# Designing a minibinder against a Caldisericota nucleotidyltransferase domain

The target is a polymerase beta nucleotidyltransferase domain-containing protein from Caldisericota, possibly one domain of it: MYKIVKDKIQRQKEYIEKAKVYIINLSKRIDIIEAFVIGSVSRGDFNDASDIDVVIIAKKLPKHPIERMKLLYENIPPLIEPKAYTEEEFQRLLKKQNPIAEETVKIGIKIYPTF

The starting design is a 94-residue minibinder: MSEEEREEEEISEEELKEIIKEAIKELDILLKEAGFTISESEENEIFETLYEIYKSRYANRPSRKSILRFVRRLVKKLAKALIEYYEDEEDEEE

This is the structural model for those sequences.
Amino acid sequence: MYKIVKDKIQRQKEYIEKAKVYIINLSKRIDIIEAFVIGSVSRGDFNDASDIDVVIIAKKLPKHPIERMKLLYENIPPLIEPKAYTEEEFQRLLKKQNPIAEETVKIGIKIYPTF
Amino acid sequence: MSEEEREEEEISEEELKEIIKEAIKELDILLKEAGFTISESEENEIFETLYEIYKSRYANRPSRKSILRFVRRLVKKLAKALIEYYEDEEDEEE
């Protein structure tokens, strides 16, 4: 039991580091305001097959969906699932009580800016 | 011999292209249900986009099942975003 908990804490740290690597690379191409890990990794209830859900709030993003997908998925590491919004888009999601936006605020683990 | 061992087989370039083509057919169905169609040029751009995304991810040798799940998930996300985008254009036409 407790060995499984210790291993899971170490695995969580590894997944957070993968998300940070992704965000560092992405920040070279766009102006990221904040980024968070959410979902099962942030809650600690993930497994080896779980996605690493990353929420990105940026100053500017392509409006066209194909262009935004190209940007977010360029050289993307395994398991990373990006969700990117401008500040305006994210505020609209919060006003609508969107589950992703609410989760980000409540349990998001901030990974950007990095030090 | 278990069936899970078959799911670990490395897929060929041709299988990859077939998976993406099937996912684009699903995208087309989703768009048509919402009243939209895409041009052959747009389909080609989506194919190239998914192919490039997959090549990056494939380098880490995911299972066949995980690749299918990933590509279909991307298509559903793209469909939702395209529908919203096209609806905004229709509202602009008067």

The site includes a target helix carrying P65, I66, M69, K70 and Y73, the loops on either side, and the charged residues D51 and E81. The binder faces it with its third and fourth helices. All structures and effects on binding here are computed, not measured.

Each design is compared with the baseline, the best design so far, which is initially the starting sequence. Replacements are always in the binder, and the residues they contact are always the target's.

Design 1. The replacements are T49→V, L74→A and K77→A. In the baseline, T49 rests against K70 and L74 against Y73, while K77 forms a salt bridge with E81 and hydrogen bonds to Y73 and the P82 backbone. Predicted affinity decreases. V49 reaches M69 as well as K70, but neither alanine keeps a steady contact. Stripping away packing and polar bonds around the target's Y73 is the likely cost, though the replacements cannot be judged separately.

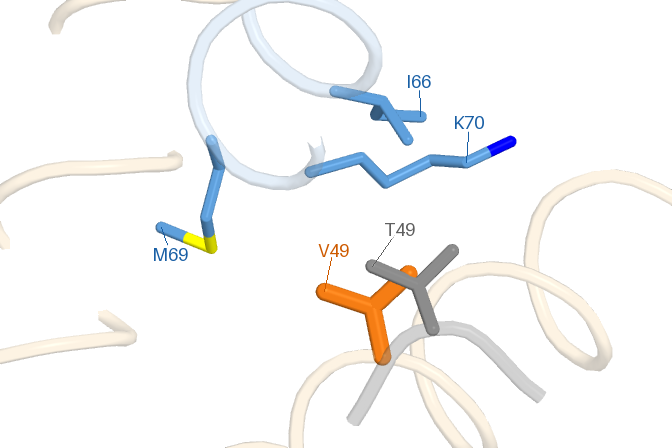
T49→V near target I66, M69 and K70, with the old side chain gray, the new one orange and target residues blue. Only one of the repeated predictions is pictured each time, with dashes for its possible hydrogen bonds; only those that persist from model to model count as bonds in the text.

Design 2. E45→P, I53→V and L78→I are made together. E45 lies against I66 and pairs with K70, I53 touches M69 and Y73, and L78 spans P65, I66 and M69. The predicted effect is negative. V53 keeps both partners, but P45 only grazes I66 and I78 retains just M69. Thinner packing may be responsible, as may proline, which lacks the backbone NH needed for helical hydrogen bonding.

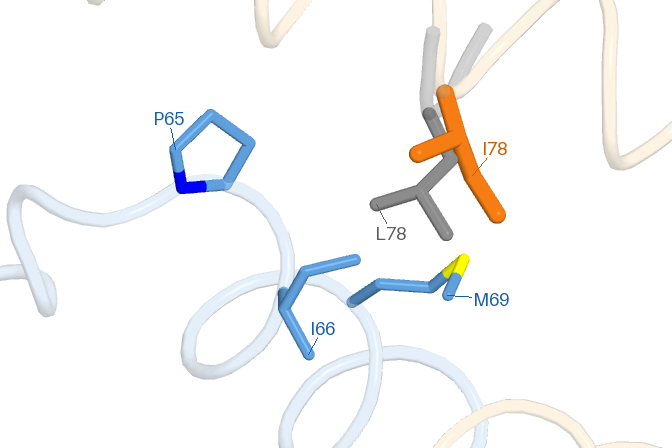
L78→I beside target P65, I66 and M69.

Design 3. L74→F puts an aromatic ring where leucine meets Y73. Predicted affinity is essentially unchanged. F74 touches both M69 and Y73, but the binder's I53 loses M69 and its F70 loses Y73. The ring seems to redistribute packing without improving it.

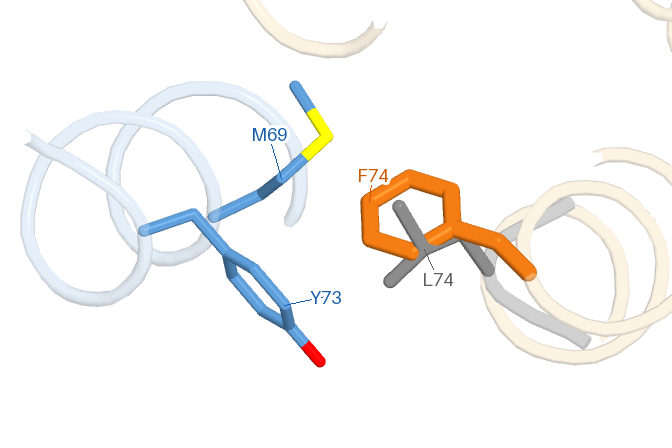
L74→F with target M69 and Y73.

Design 4. This design combines E45→T, L78→K and L82→F. E45 contacts I66 and K70, L78 covers P65, I66 and M69, and L82 sits on P65. The combination is predicted to destabilize the complex severely. No reliable binding pose emerges, so new contacts cannot be read. Placing a charged lysine against a nonpolar patch is a plausible cause, but it is not tested alone.

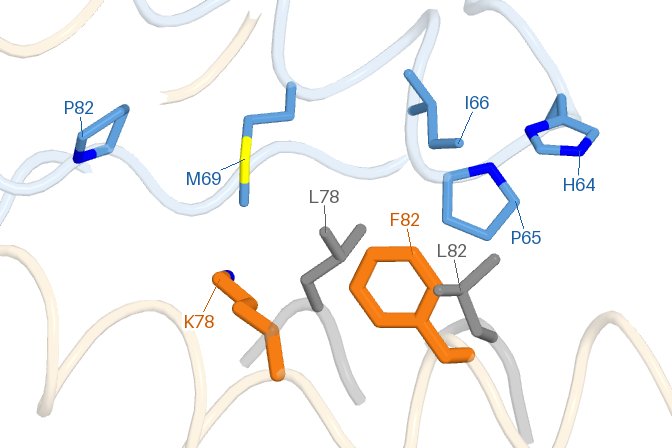
L78→K and L82→F laid onto the baseline pose, with target H64, P65, I66, M69 and P82.

Design 5. The replacements are E8→A, R57→L and F70→Q. E8 has no steady partner, R57 lies along P78 and L79, and F70 touches Y73. The computed effect is neutral. L57 brushes I76 and P78, while A8 and Q70 make no lasting contact. The original contacts at binder positions 57 and 70 therefore appear dispensable in this baseline.

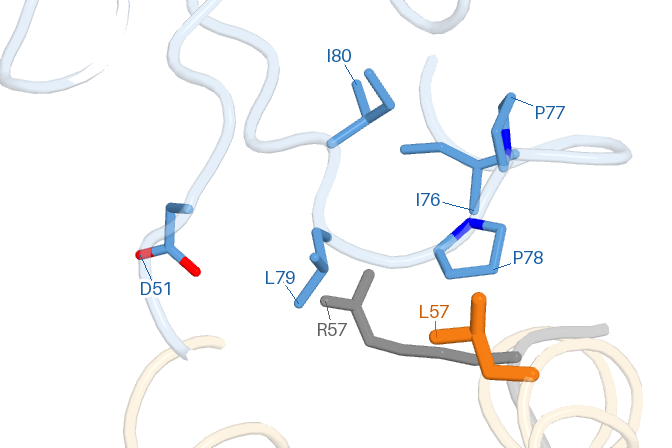
R57→L near target D51 and the stretch from I76 to I80.

Design 6. A81→I enlarges a small side chain that sits against P65. This is expected to reduce affinity sharply. I81 still touches P65, but the binder's K77 loses its hydrogen bonds to Y73 and the P82 backbone, and its F70 leaves Y73. Isoleucine branches close to the backbone and may wedge the fourth helix out of position.

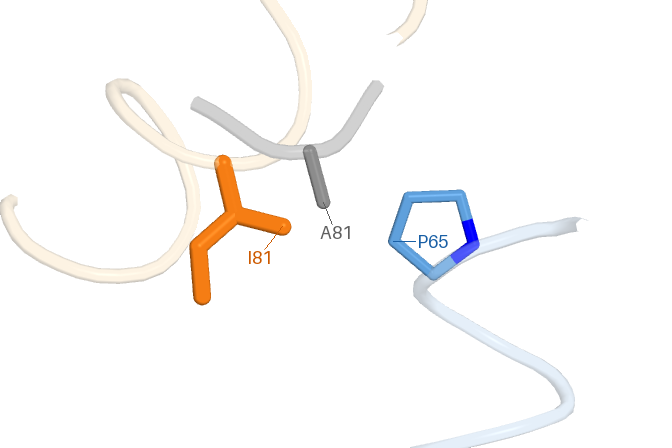
A81→I against target P65.

Design 7. F70→N removes a ring that touches Y73, while A81→Y and L82→M alter two residues on P65. The set is computed to be unfavorable. N70 has no steady partner, Y81 and M82 both stay on P65, and the binder's R57 loses P78 and L79. Crowding near P65 is possible. Even so, the design with the larger tyrosine at 81 suffers less than the one with isoleucine, so shape probably matters as well as size.

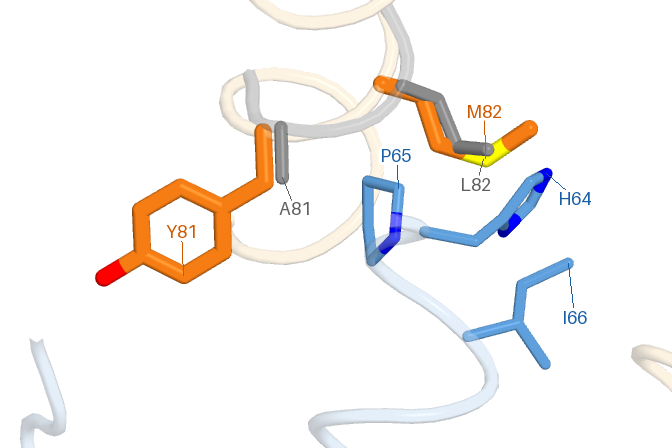
L82→M and A81→Y with target H64, P65 and I66.

Design 8. L82→W alone replaces the leucine resting on P65. Predicted affinity falls. W82 keeps P65 and adds H64, while the binder's R57 loses L79. These contacts do not clearly explain the result, although the broad ring may fit less well than leucine.

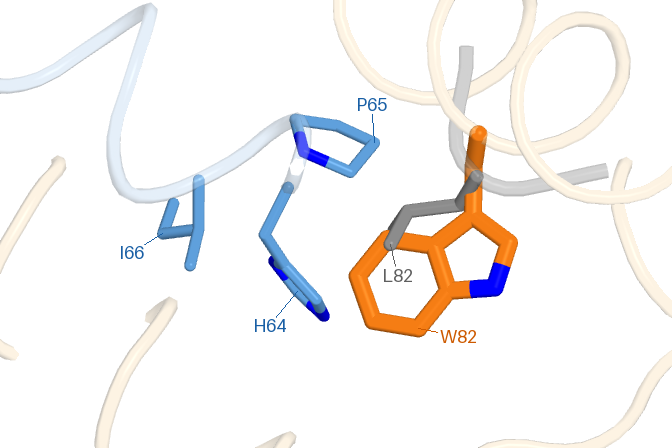
L82→W beside target H64, P65 and I66.

Design 9. Y85→Q replaces a ring lying across K63, H64 and P65. The predicted effect is strongly negative. Q85 keeps only P65, and the binder's third helix rearranges its contacts, with E45 and T49 both losing K70. A flat aromatic face probably covers this turn of the target in a way that a narrow, polar side chain cannot.

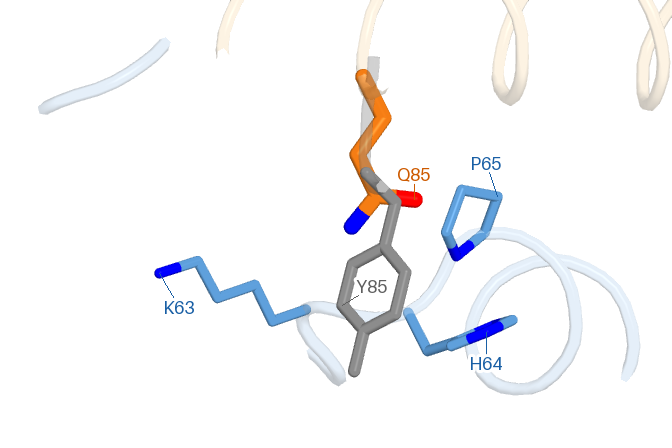
Y85→Q with target K63, H64 and P65.

Design 10. I53→A trims a side chain that contacts M69 and Y73. The replacement is expected to enhance affinity, and this design becomes the baseline. A53 touches only Y73, but the binder's I46 and T49 now reach M69 and its E42 reaches I66, although E45 loses I66. The smaller residue probably lets the third helix settle closer. In this pose the binder's S56 and R57 also hydrogen-bond to the target backbone.

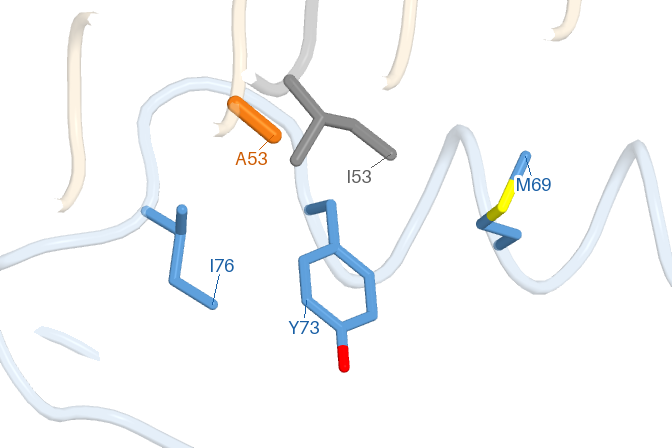
I53→A near target M69, Y73 and I76.

Design 11. F70→D introduces a negative charge where phenylalanine now only grazes Y73. Predicted affinity holds about steady. D70 sits near the like-charged D51, and the binder's S56 loses its contacts with N75 and I76. Neither change carries an evident cost, which suggests that position 70 is peripheral.

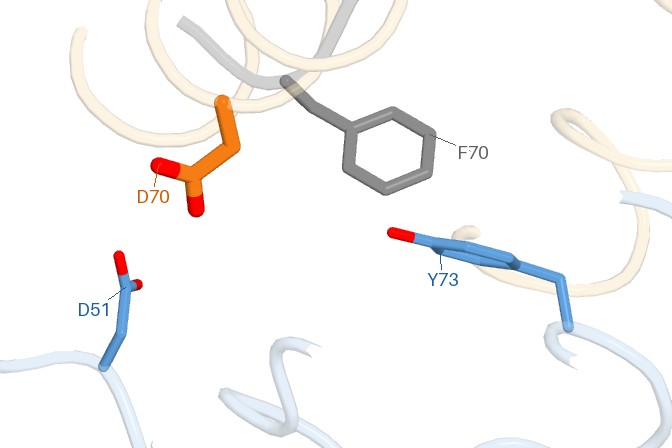
F70→D with target D51 and Y73.

Design 12. R57→H replaces an arginine that now forms a salt bridge with D51, lies along I76, P78 and L79, and hydrogen-bonds to the backbone of L79 and I80. The change is computed to be unfavorable. H57 keeps only I76 and P78, and the binder's S56 loses N75. The lost polar bonds are one candidate cause, though leucine, which cannot make them either, is tolerated in design 5. A rigid, polar ring may simply suit this loop poorly.

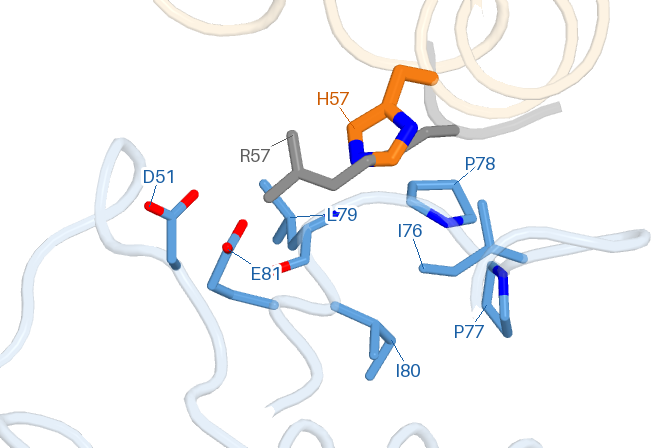
R57→H near target D51 and the stretch from I76 to E81.

Design 13. The replacements are T49→I, R57→L and N60→Q. T49 touches M69 and K70, R57 engages D51 and residues from I76 to I80, and N60 has no steady partner. There is no appreciable predicted effect. I49 keeps the same partners, L57 rests on I76 and P78, and Q60 remains free. Leucine has the same contacts as histidine at 57, so its nonpolar character may help, unless the other replacements offset a loss.

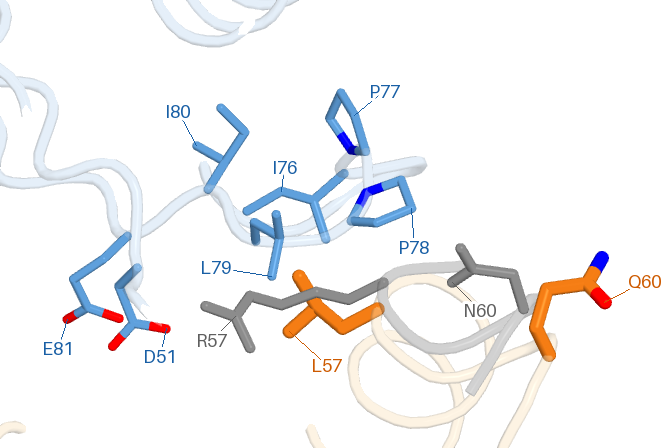
R57→L and N60→Q, with target D51 and I76 to E81.

Design 14. I38→L and I46→L accompany R57→L. I38 makes no steady contact, I46 touches I66 and M69, and R57 has the partners just described. Predicted affinity stays much the same. L38 skims I66, L46 keeps only I66, and L57 meets Y73, I76 and P78, while the binder's L50 picks up M69. Nonpolar packing again seems able to stand in for arginine's polar bonds.

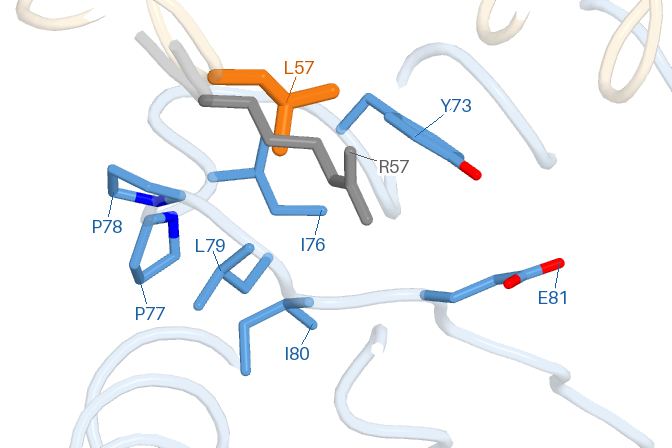
R57→L with target Y73 and I76 to E81.

Design 15. I46→Y, A53→Y and L74→I are combined. I46 contacts I66 and M69, while A53 and L74 both meet Y73. Predicted affinity decreases steeply. Y46 keeps only I66, Y53 touches Y73 and I76, and I74 has just a glancing hold on M69 and Y73. Bulk at 53 may push the helix away, consistent with design 10, but the other replacements could contribute.

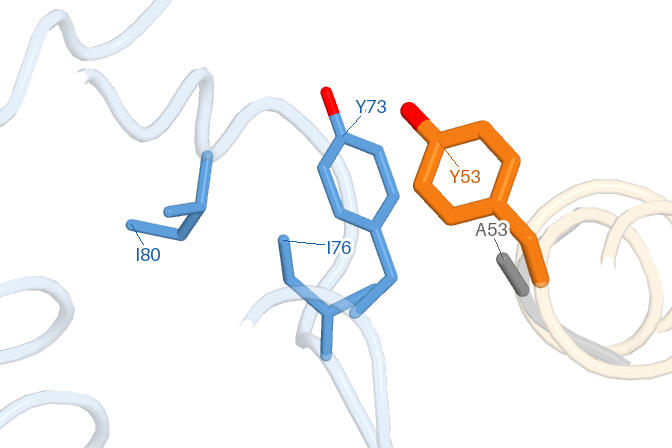
A53→Y beside target Y73, I76 and I80.

Design 16. The replacements are E45→L, R57→M and Y85→F. E45 pairs with K70 but lies near the like-charged E67, R57 bridges to D51 and follows the loop around P78, and Y85 covers K63, H64 and P65. Together they are predicted to stabilize the complex, and all three enter the baseline. L45 lies against I66 and K70, M57 along I76, P78 and L79, and F85 keeps the tyrosine's partners. Relief of charge repulsion and nonpolar packing may outweigh the lost salt bridges, though no single replacement can be credited.

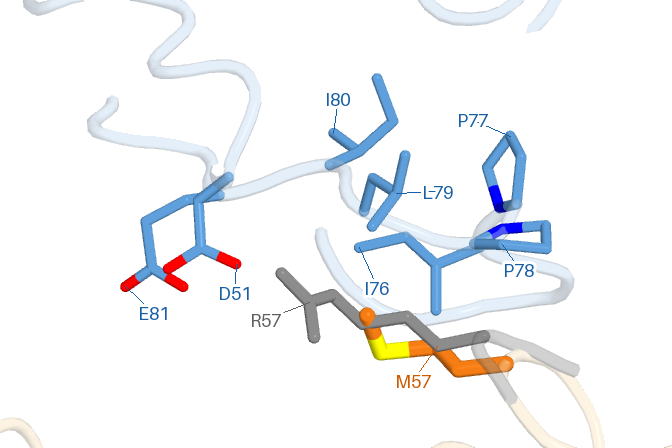
R57→M near target D51 and I76 to E81.

Design 17. I46→L and R73→K are joined by F85→Y, which restores the original tyrosine. I46 touches I66, R73 pairs with D51, and F85 covers K63, H64 and P65. The predicted effect is positive, and all three are kept. L46 and Y85 retain their predecessors' partners, while K73 forms salt bridges with both D51 and E81. That added pairing is a plausible source of the gain, but it is not isolated.

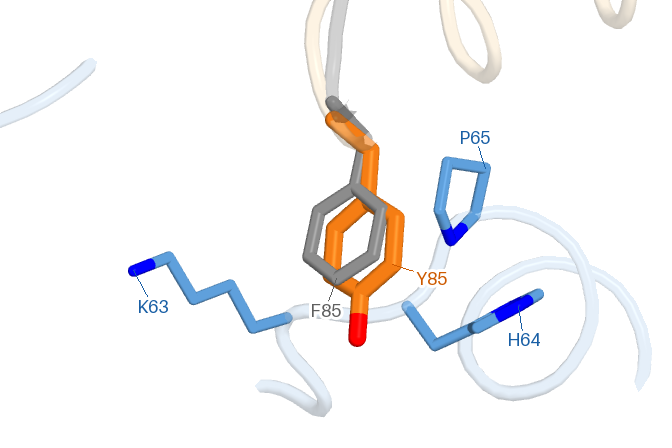
F85→Y with target K63, H64 and P65.

Design 17 is the best overall, with a confidently modelled interface and much higher predicted affinity than the start. Its net replacements are E45→L, I46→L, I53→A, R57→M and R73→K, and its sequence is: MSEEEREEEEISEEELKEIIKEAIKELDILLKEAGFTISESEENLLFETLYEAYKSMYANRPSRKSILRFVRKLVKKLAKALIEYYEDEEDEEE

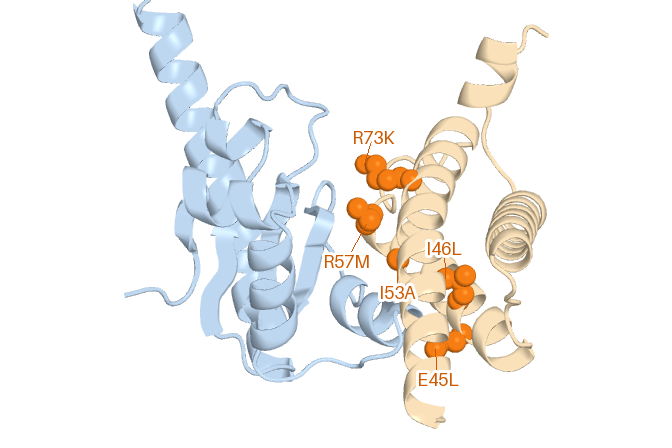
The final complex, with the target pale blue, the binder pale orange and side chains that differ from the start as orange spheres.

For this target, the predictions favor a largely nonpolar face over the helix from P65 to Y73. Leucines at binder positions 45, 46, 50, 74, 78 and 82 supply much of it. Alanine is favored at 53, against the target's Y73, and at 81, against its P65. Position 85 calls for an aromatic ring, tyrosine or phenylalanine, across the target's K63, H64 and P65. Position 57 accepts methionine, leucine or arginine beside the target's I76, while position 70 is permissive.

At the edge, the favored design presents the binder's R69, K73 and K77 to the target's acidic D51 and E81. The predictions argue against isoleucine at 81, tryptophan at 82, glutamine at 85 and histidine at 57. With less certainty, because these appear only in combinations, they also discourage proline at 45, tyrosine at 53, lysine at 78, and trimming 74 and 77 to alanine.